# A nanobody against the acetyltransferase of pyruvate dehydrogenase

The target comes from the dihydrolipoyllysine-residue acetyltransferase component of a bacterial pyruvate dehydrogenase complex. The site spans several loops and strands, with an exposed tryptophan and methionine alongside a group of acidic side chains.

Target sequence: MKVEVLLPQWGMGMSEGTITSWLKKVGDRVQEDEPLAEIEAEKATQELESPAAGTLAEILVEEGQETKVRTVIAIIETD

Starting nanobody (VHH): QVQLVESGGGSVQAGGSLRLSCAASGRKVSKYIMAWFRQAPGKERENVAVIFIINDSTYYAESVKGRFTISRDNAKNTVYLQMNSLKPEDTAVYYCAAVKPVYWENYGAGTFDYWGQGTQVTVSS

Folding the sequences together gives this model.
Amino acid sequence: MKVEVLLPQWGMGMSEGTITSWLKKVGDRVQEDEPLAEIEAEKATQELESPAAGTLAEILVEEGQETKVRTVIAIIETD
Amino acid sequence: QVQLVESGGGSVQAGGSLRLSCAASGRKVSKYIMAWFRQAPGKERENVAVIFIINDSTYYAESVKGRFTISRDNAKNTVYLQMNSLKPEDTAVYYCAAVKPVYWENYGAGTFDYWGQGTQVTVSS
Repeated sequence: MKVEVLLPQWGMGMSEGTITSWLKKVGDRVQEDEPLAEIEAEKATQELESPAAGTLAEILVEEGQETKVRTVIAIIETD
Repeated sequence: QVQLVESGGGSVQAGGSLRLSCAASGRKVSKYIMAWFRQAPGKERENVAVIFIINDSTYYAESVKGRFTISRDNAKNTVYLQMNSLKPEDTAVYYCAAVKPVYWENYGAGTFDYWGQGTQVTVSS
């Protein structure tokens, strides 16, 4: 089963964020709430946490790329 | 899972003030979008205030703007609602609510996943 990871809205009026660092790579096992990436938004840095336990199957948005909220940025494959 | 417990409710005369507390356990409040809701008898539960994760951004219902302030104390893992210039129409059960950051078009009650049991606020004229 595939779970989409979306760029979330951490602040009111936030429309975009930039992935500054992926903390996991394709193929890694992750737990729910485990940090996947660091995101810069509104001049603050936040950790994006996995919405589910599973395997990080795909990364769809690379580091340094400004991305709109609600964009699918990664896929978690659950068991 | 975060568990939420409200306190600080009570009775007060119109024009008075109360401070509600929402103590959290299980996870840190800094990881959630936090909100206060209220429900008067015979009415739908309505959003009162929201505090977001970054830039201390907040939202207030028009009926409470300038009178109510939501805040977060991460060291105490607690969210507050400071209620000033209280009116009889503020009488309601007040609920603390939380949700993990996702994307929303609105902040109605159906958006929030975790709820406290509520605390009664009664404002007499």

All structures and binding effects described here are computed, and none has been measured. Residues are numbered sequentially along each chain, not by an antibody scheme. Each step alters the current lead, initially the starting nanobody, and is compared with it.

## 1. Binder position 54, CDR2

Summary for tyrosine in place of Ile54: a large predicted setback. Isoleucine forms a backbone hydrogen bond with the target's Trp10 and packs against its Trp10, Ala41, Glu42 and Gln46. With tyrosine, the complex cannot be modelled reliably, perhaps because the ring is too large for this space.

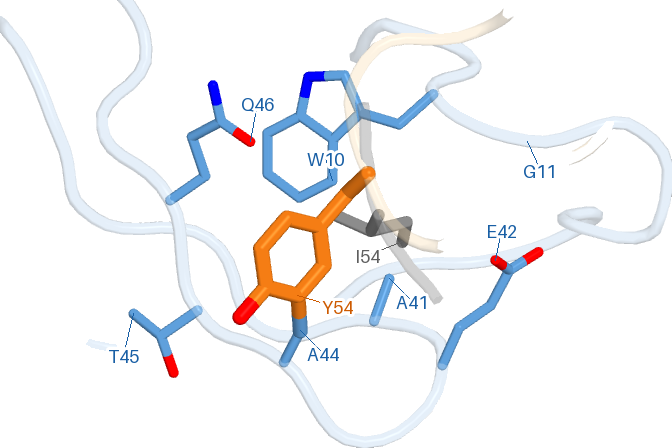
Tyrosine (orange) in place of Ile54 (gray), with target residues including Trp10, Ala41 and Gln46 in blue. In every panel, a dashed line is a polar contact in that particular model; the discussion ignores those that don't recur across predictions.

## 2. Binder position 57, CDR2

Glutamate in place of Ser57 leaves predicted affinity about the same. Both residues hydrogen-bond to the backbone of the target's Met12. Glutamate adds packing on that methionine but brings its charge near the target's Glu42, so the effects may cancel. Serine stays.

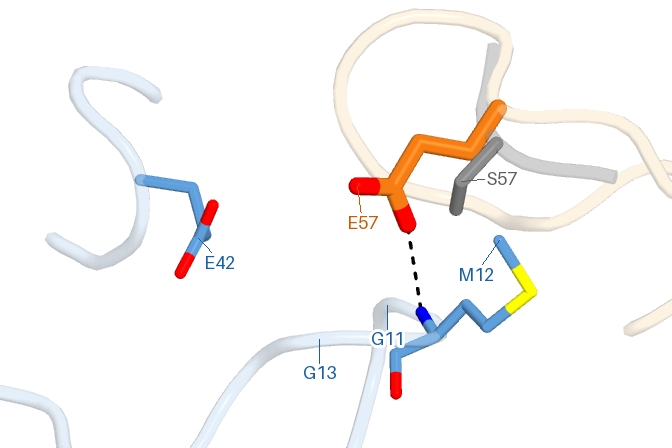
Glutamate in place of Ser57, near the target's Met12 and Glu42.

## 3. Binder positions 31 and 53, CDR1 and CDR2

With arginine in place of Lys31 and tyrosine in place of Ile53, the variant is predicted to perform far worse than the current lead. Lys31 forms a salt bridge with the target's Glu49, while Ile53 holds the target's Trp10 through packing and a backbone hydrogen bond. The variant has no dependable binding pose, and neither change can be blamed individually.

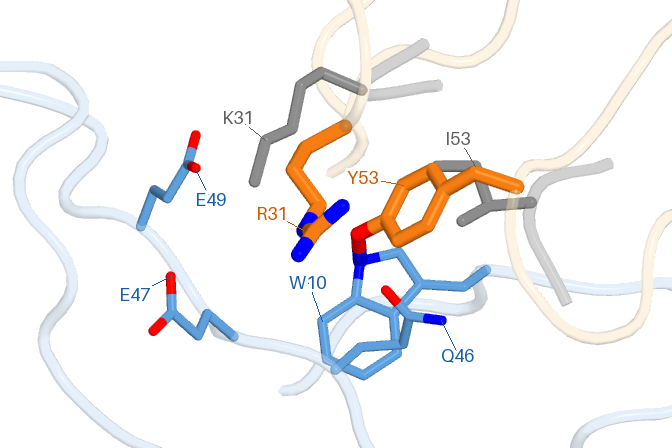
Arginine in place of Lys31 and tyrosine in place of Ile53, with the target's Trp10, Glu47 and Glu49.

## 4. Binder position 57, CDR2

Summary for tyrosine in place of Ser57: a predicted setback. Serine hydrogen-bonds to the target's Met12 backbone, whereas the tyrosine variant's placement is uncertain. Since flexible glutamate is tolerated here, a rigid ring may be the difficulty.

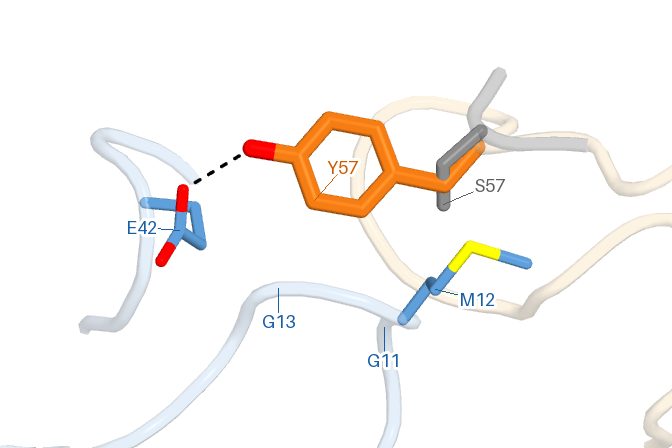
Tyrosine in place of Ser57, beside the target's Gly11, Met12 and Gly13.

## 5. Binder positions 27 and 58, CDR1 and CDR2

Methionine in place of Arg27, together with isoleucine in place of Thr58, decreases predicted affinity. Arginine packs on the target's Asp33 and forms salt bridges with its Asp33 and Glu49; uncharged methionine makes no lasting contact. The binder's Lys100 also switches from the target's Glu32 to Glu49. Either residue at 58 only grazes the target's Met12, so the lost charge is the likelier cause, though it is not isolated.

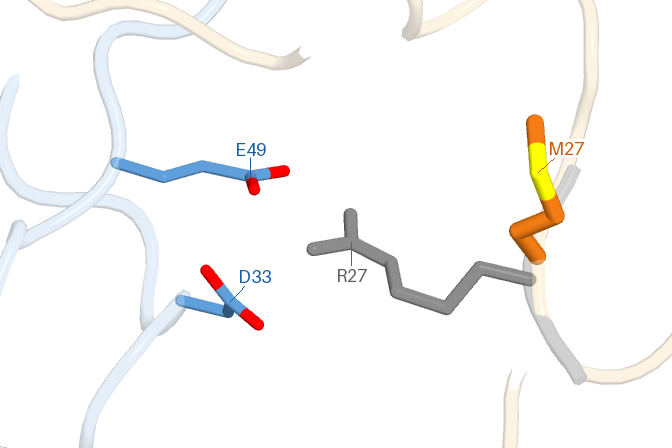
Methionine in place of Arg27, with the target's Asp33 and Glu49.

## 6. Binder position 103, CDR3

Against the target, the variant with tryptophan in place of Tyr103 is predicted to perform on par with the current lead. Both rings rest on the target's Val69 and Arg70, suggesting that either aromatic covers this patch adequately. Tyrosine stays.

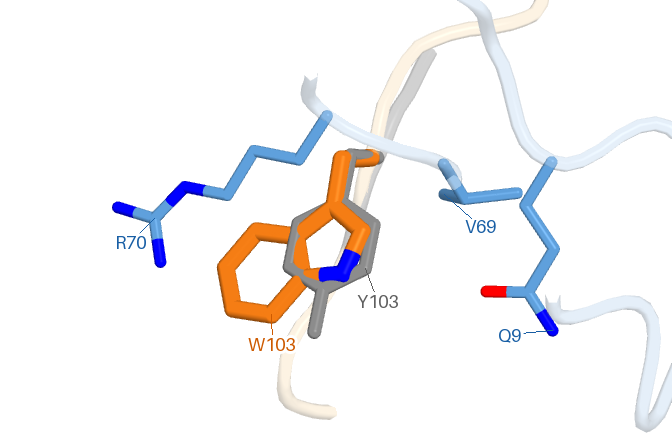
Tryptophan in place of Tyr103, with the target's Val69 and Arg70.

## 7. Binder position 102, CDR3

Summary for leucine in place of Val102: a neutral change in the prediction. Both make a backbone-to-backbone hydrogen bond with the target's Gln9, and the longer side chain adds no contact. Valine stays.

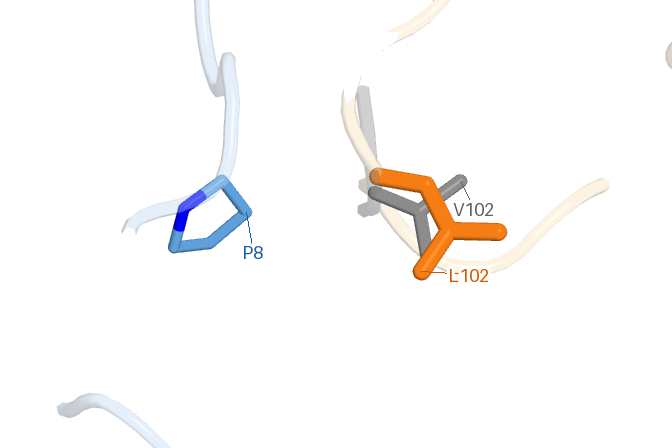
Leucine in place of Val102, near the target's Pro8.

## 8. Binder positions 52 and 55, CDR2

Leucine in place of Phe52, combined with arginine in place of Asn55, sharply decreases predicted affinity. Phe52 lies across the target's Trp10, Gly11 and Met12, while Asn55 only brushes its Glu42. No trustworthy pose emerges for the variant. Losing the broad ring or adding a bulky arginine could each be responsible.

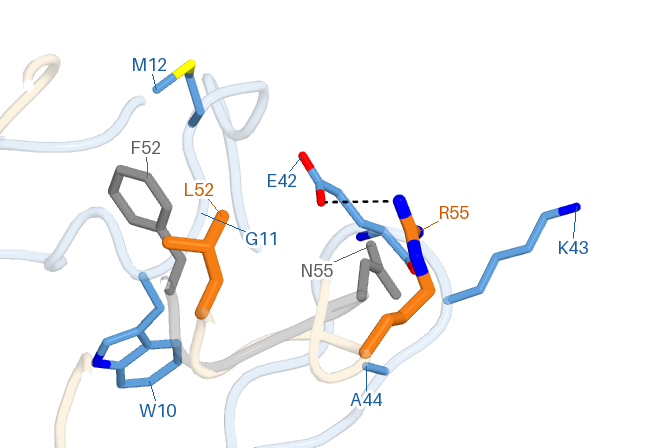
Leucine in place of Phe52 and arginine in place of Asn55, with the target's Trp10, Met12 and Glu42.

## 9. Binder position 102, CDR3

The variant with aspartate in place of Val102 is predicted to perform better than the current lead. The backbone hydrogen bond with the target's Gln9 persists, and the binder's Lys31 gains a salt bridge with the target's Glu47. Aspartate adds no contact of its own, so its benefit may be indirect. This variant becomes the current lead.

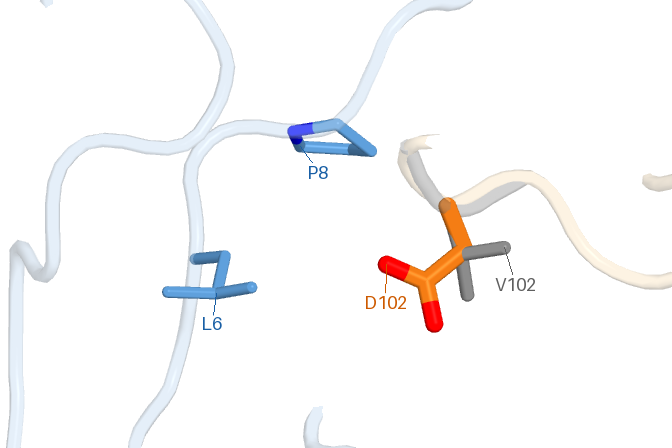
Aspartate in place of Val102, near the target's Leu6 and Pro8.

## 10. Binder position 54, CDR2

Summary for valine in place of Ile54: a predicted setback. Valine keeps the backbone bond to the target's Trp10 and the packing on its Trp10, Glu42 and Gln46. One carbon shorter, it misses the target's Ala41 and Ala44, both of which isoleucine reaches in the current lead. Taken with the tyrosine result, this suggests a space closely matched to isoleucine.

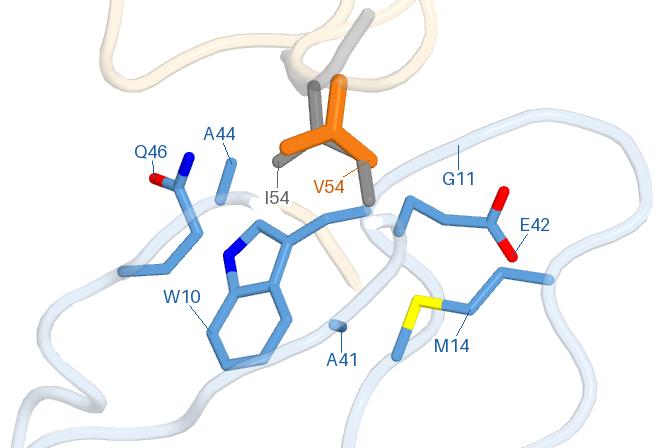
Valine in place of Ile54, among the target's Trp10, Ala41, Ala44 and Gln46.

## 11. Binder position 100, CDR3

Tyrosine in place of Lys100 greatly decreases predicted affinity. Lysine forms salt bridges with the target's Glu32 and Asp33, which a neutral ring cannot do. The variant's binding mode is unresolved, consistent with a need for positive charge here.

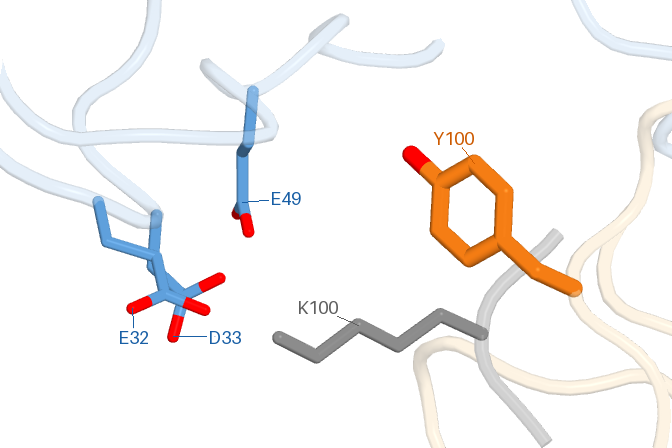
Tyrosine in place of Lys100, with the target's Glu32, Asp33 and Glu49.

## 12. Binder position 27, CDR1

With histidine in place of Arg27, the variant is predicted to perform far worse than the current lead. The contacts with the target's Asp33 and Glu49 disappear, and the binder's Lys100 loses the target's Glu32. Histidine is shorter and mostly uncharged at neutral pH, which probably suits this acidic patch poorly.

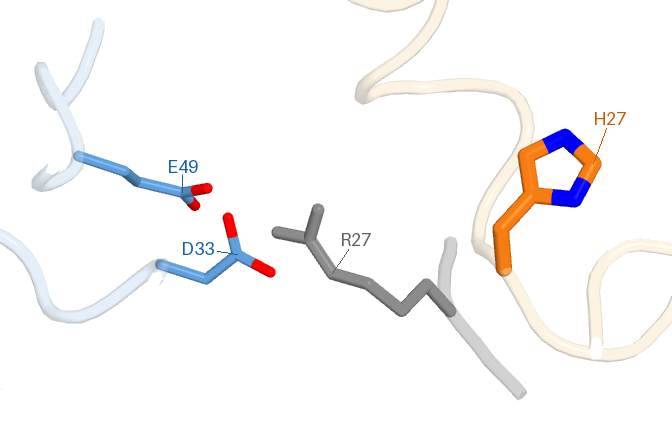
Histidine in place of Arg27, with the target's Asp33 and Glu49.

## 13. Binder position 57, CDR2

Summary for isoleucine in place of Ser57: a predicted setback. The hydrogen bond to the target's Met12 backbone gives way to glancing contact with its Gly11 and Met12, and the binder's Ile54 slips off the target's Ala44. This position seems to prefer a small or flexible polar side chain.

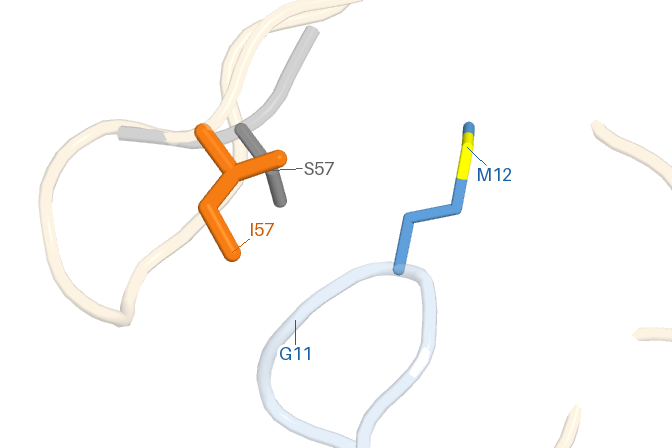
Isoleucine in place of Ser57, beside the target's Gly11 and Met12.

## 14. Binder position 101, CDR3

Glycine in place of Pro101 sharply decreases predicted affinity. Proline packs on the target's Trp10, whereas glycine only skims its Pro8, Gln9 and Trp10. The binder's Ile54, Lys100 and Asp102 lose their contacts with the target's Gln46, Glu32 and Gln9, respectively. New contacts at binder Ser30, Phe52 and Lys100 do not compensate. Proline probably both supplies packing and holds the loop in shape.

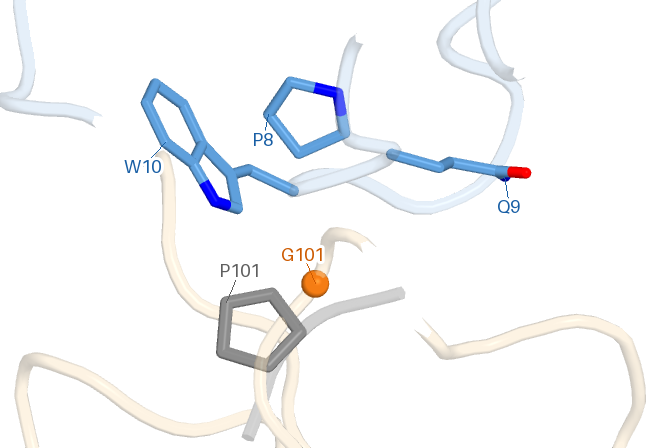
Glycine in place of Pro101, with the target's Pro8, Gln9 and Trp10.

## 15. Binder positions 52 and 101, CDR2 and CDR3

The variant with proline in place of Phe52 and serine in place of Pro101 is predicted to perform worse than the current lead. Position 52 stops packing on the target's Gly11 and Met12. Position 101 leaves the target's Trp10 to pack on its Pro8 and hydrogen-bond to its Gln9 backbone. The pose shifts, creating new packing elsewhere but breaking the hydrogen bonds from binder Ile54 and Ser57 to target Trp10 and Met12. The two changes' effects cannot be separated.

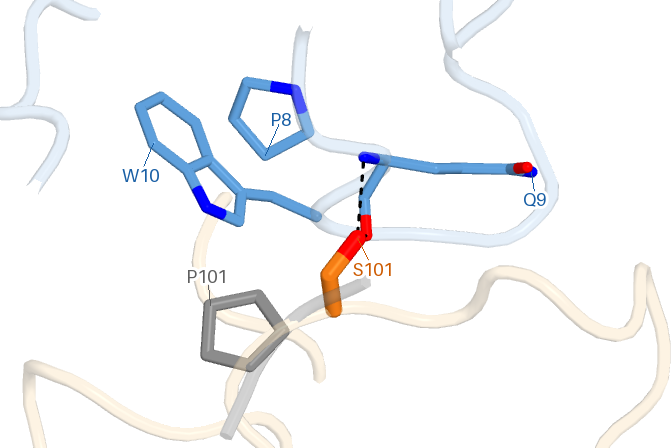
Serine in place of Pro101, with the target's Pro8, Gln9 and Trp10.

## 16. Binder position 104, CDR3

Summary for phenylalanine in place of Trp104: a predicted improvement. Neither ring touches the target consistently, but the neighbouring binder residue Glu105 regains a salt bridge with the target's Arg70, also seen in the starting design. The smaller ring may let the loop settle more favorably. This variant becomes the current lead.

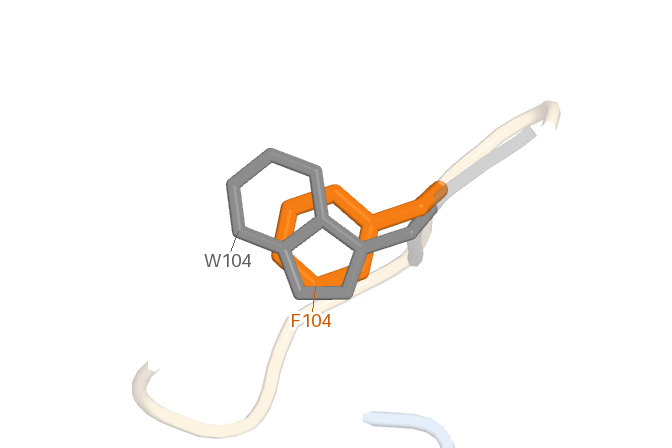
Phenylalanine in place of Trp104, with no target residue close enough to draw.

## 17. Binder position 27, CDR1

Lysine in place of Arg27 decreases predicted affinity. It keeps the salt bridge with the target's Asp33 but loses the packing there and the bridge to its Glu49. The binder's Lys100 again trades the target's Glu32 for Glu49. Charge alone appears insufficient: arginine's longer reach and broad guanidinium group probably let it engage both acids.

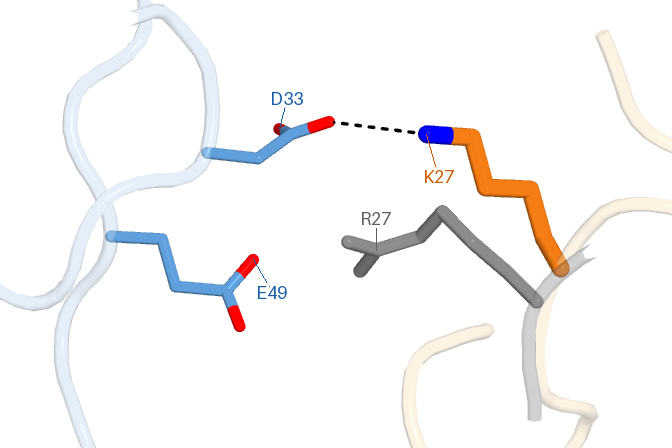
Lysine in place of Arg27, with the target's Asp33 and Glu49.

## 18. Binder position 102, CDR3

With proline in place of Asp102, the variant is predicted to perform far worse than the current lead. Proline packs on the target's Pro8 but loses the backbone bond to its Gln9, plausibly because proline has no amide hydrogen. Binder Phe104 gains packing on that Gln9, while Arg27 loses its packing on target Asp33 and its bridge to Glu49, and Tyr103 leaves target Val69.

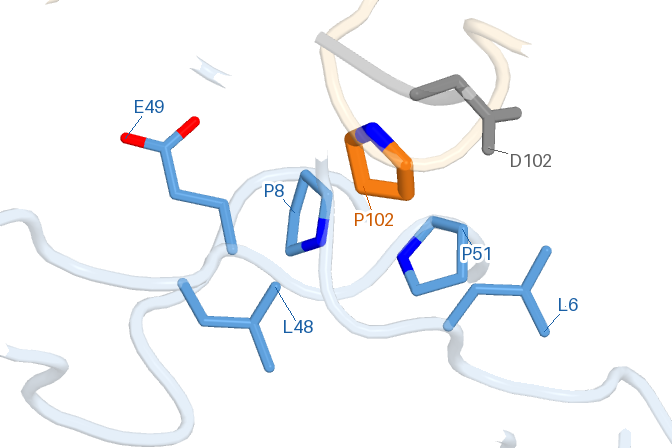
Proline in place of Asp102, near the target's Leu6, Pro8 and Glu49.

## 19. Binder positions 55 and 58, CDR2

Summary for glycine in place of Asn55 with alanine in place of Thr58: a predicted improvement. Asparagine's faint contact with the target's Glu42 disappears, and position 58 still only grazes its Met12. These contacts do not explain the gain, and neither change is tested alone. Both are carried forward.

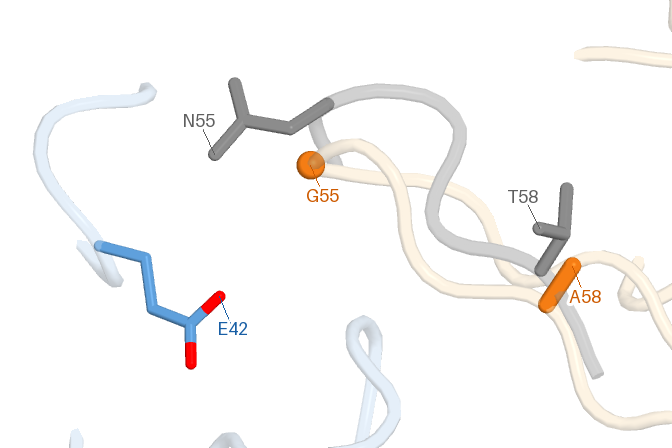
Glycine in place of Asn55 and alanine in place of Thr58, with the target's Glu42.

## The resulting design and what the target wants

The best design overall carries Gly55, Ala58, Asp102 and Phe104. It is predicted to bind far better than the starting nanobody, with a confidently modelled interface.

Final sequence: QVQLVESGGGSVQAGGSLRLSCAASGRKVSKYIMAWFRQAPGKERENVAVIFIIGDSAYYAESVKGRFTISRDNAKNTVYLQMNSLKPEDTAVYYCAAVKPDYFENYGAGTFDYWGQGTQVTVSS

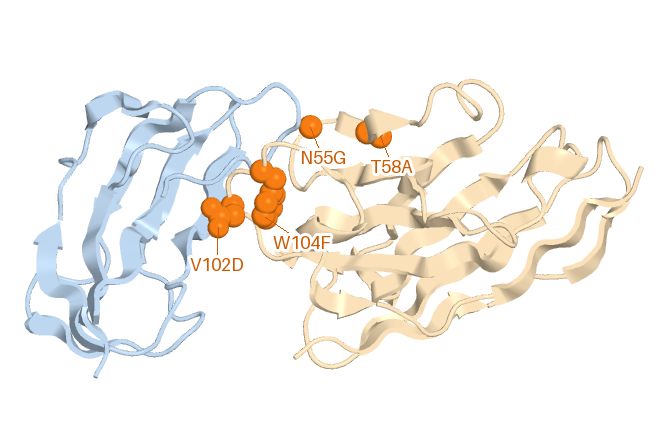
The whole final complex, with the target in pale blue, the binder in pale orange and the changed side chains as orange spheres.

The predictions favor a close hydrophobic fit around the target's Trp10, supplied by binder Phe52, Ile53, Ile54 and Pro101. Isoleucine at 54 and proline at 101 have direct support, while 52 and 53 are changed only in pairs. Hydrogen bonds to the target's backbone from Gln9 to Met12 anchor this fit, calling for a small or flexible polar residue at binder position 57 and an available backbone amide at 102, where aspartate fares best.

Facing the target's Glu32, Asp33 and Glu49, the predictions favor positive charge: arginine specifically at binder position 27 and lysine at 100, with Lys31 adding a salt bridge. Tyrosine or tryptophan at 103 covers the target's Val69 and Arg70, and binder Glu105 pairs with that arginine.

The models disfavor removing those positive charges, shrinking or enlarging Ile54, placing tyrosine or isoleucine at 57, and using glycine at 101 or proline at 102. The predicted gains come instead at positions whose side chains make little or no contact with the target, with the central contacts preserved.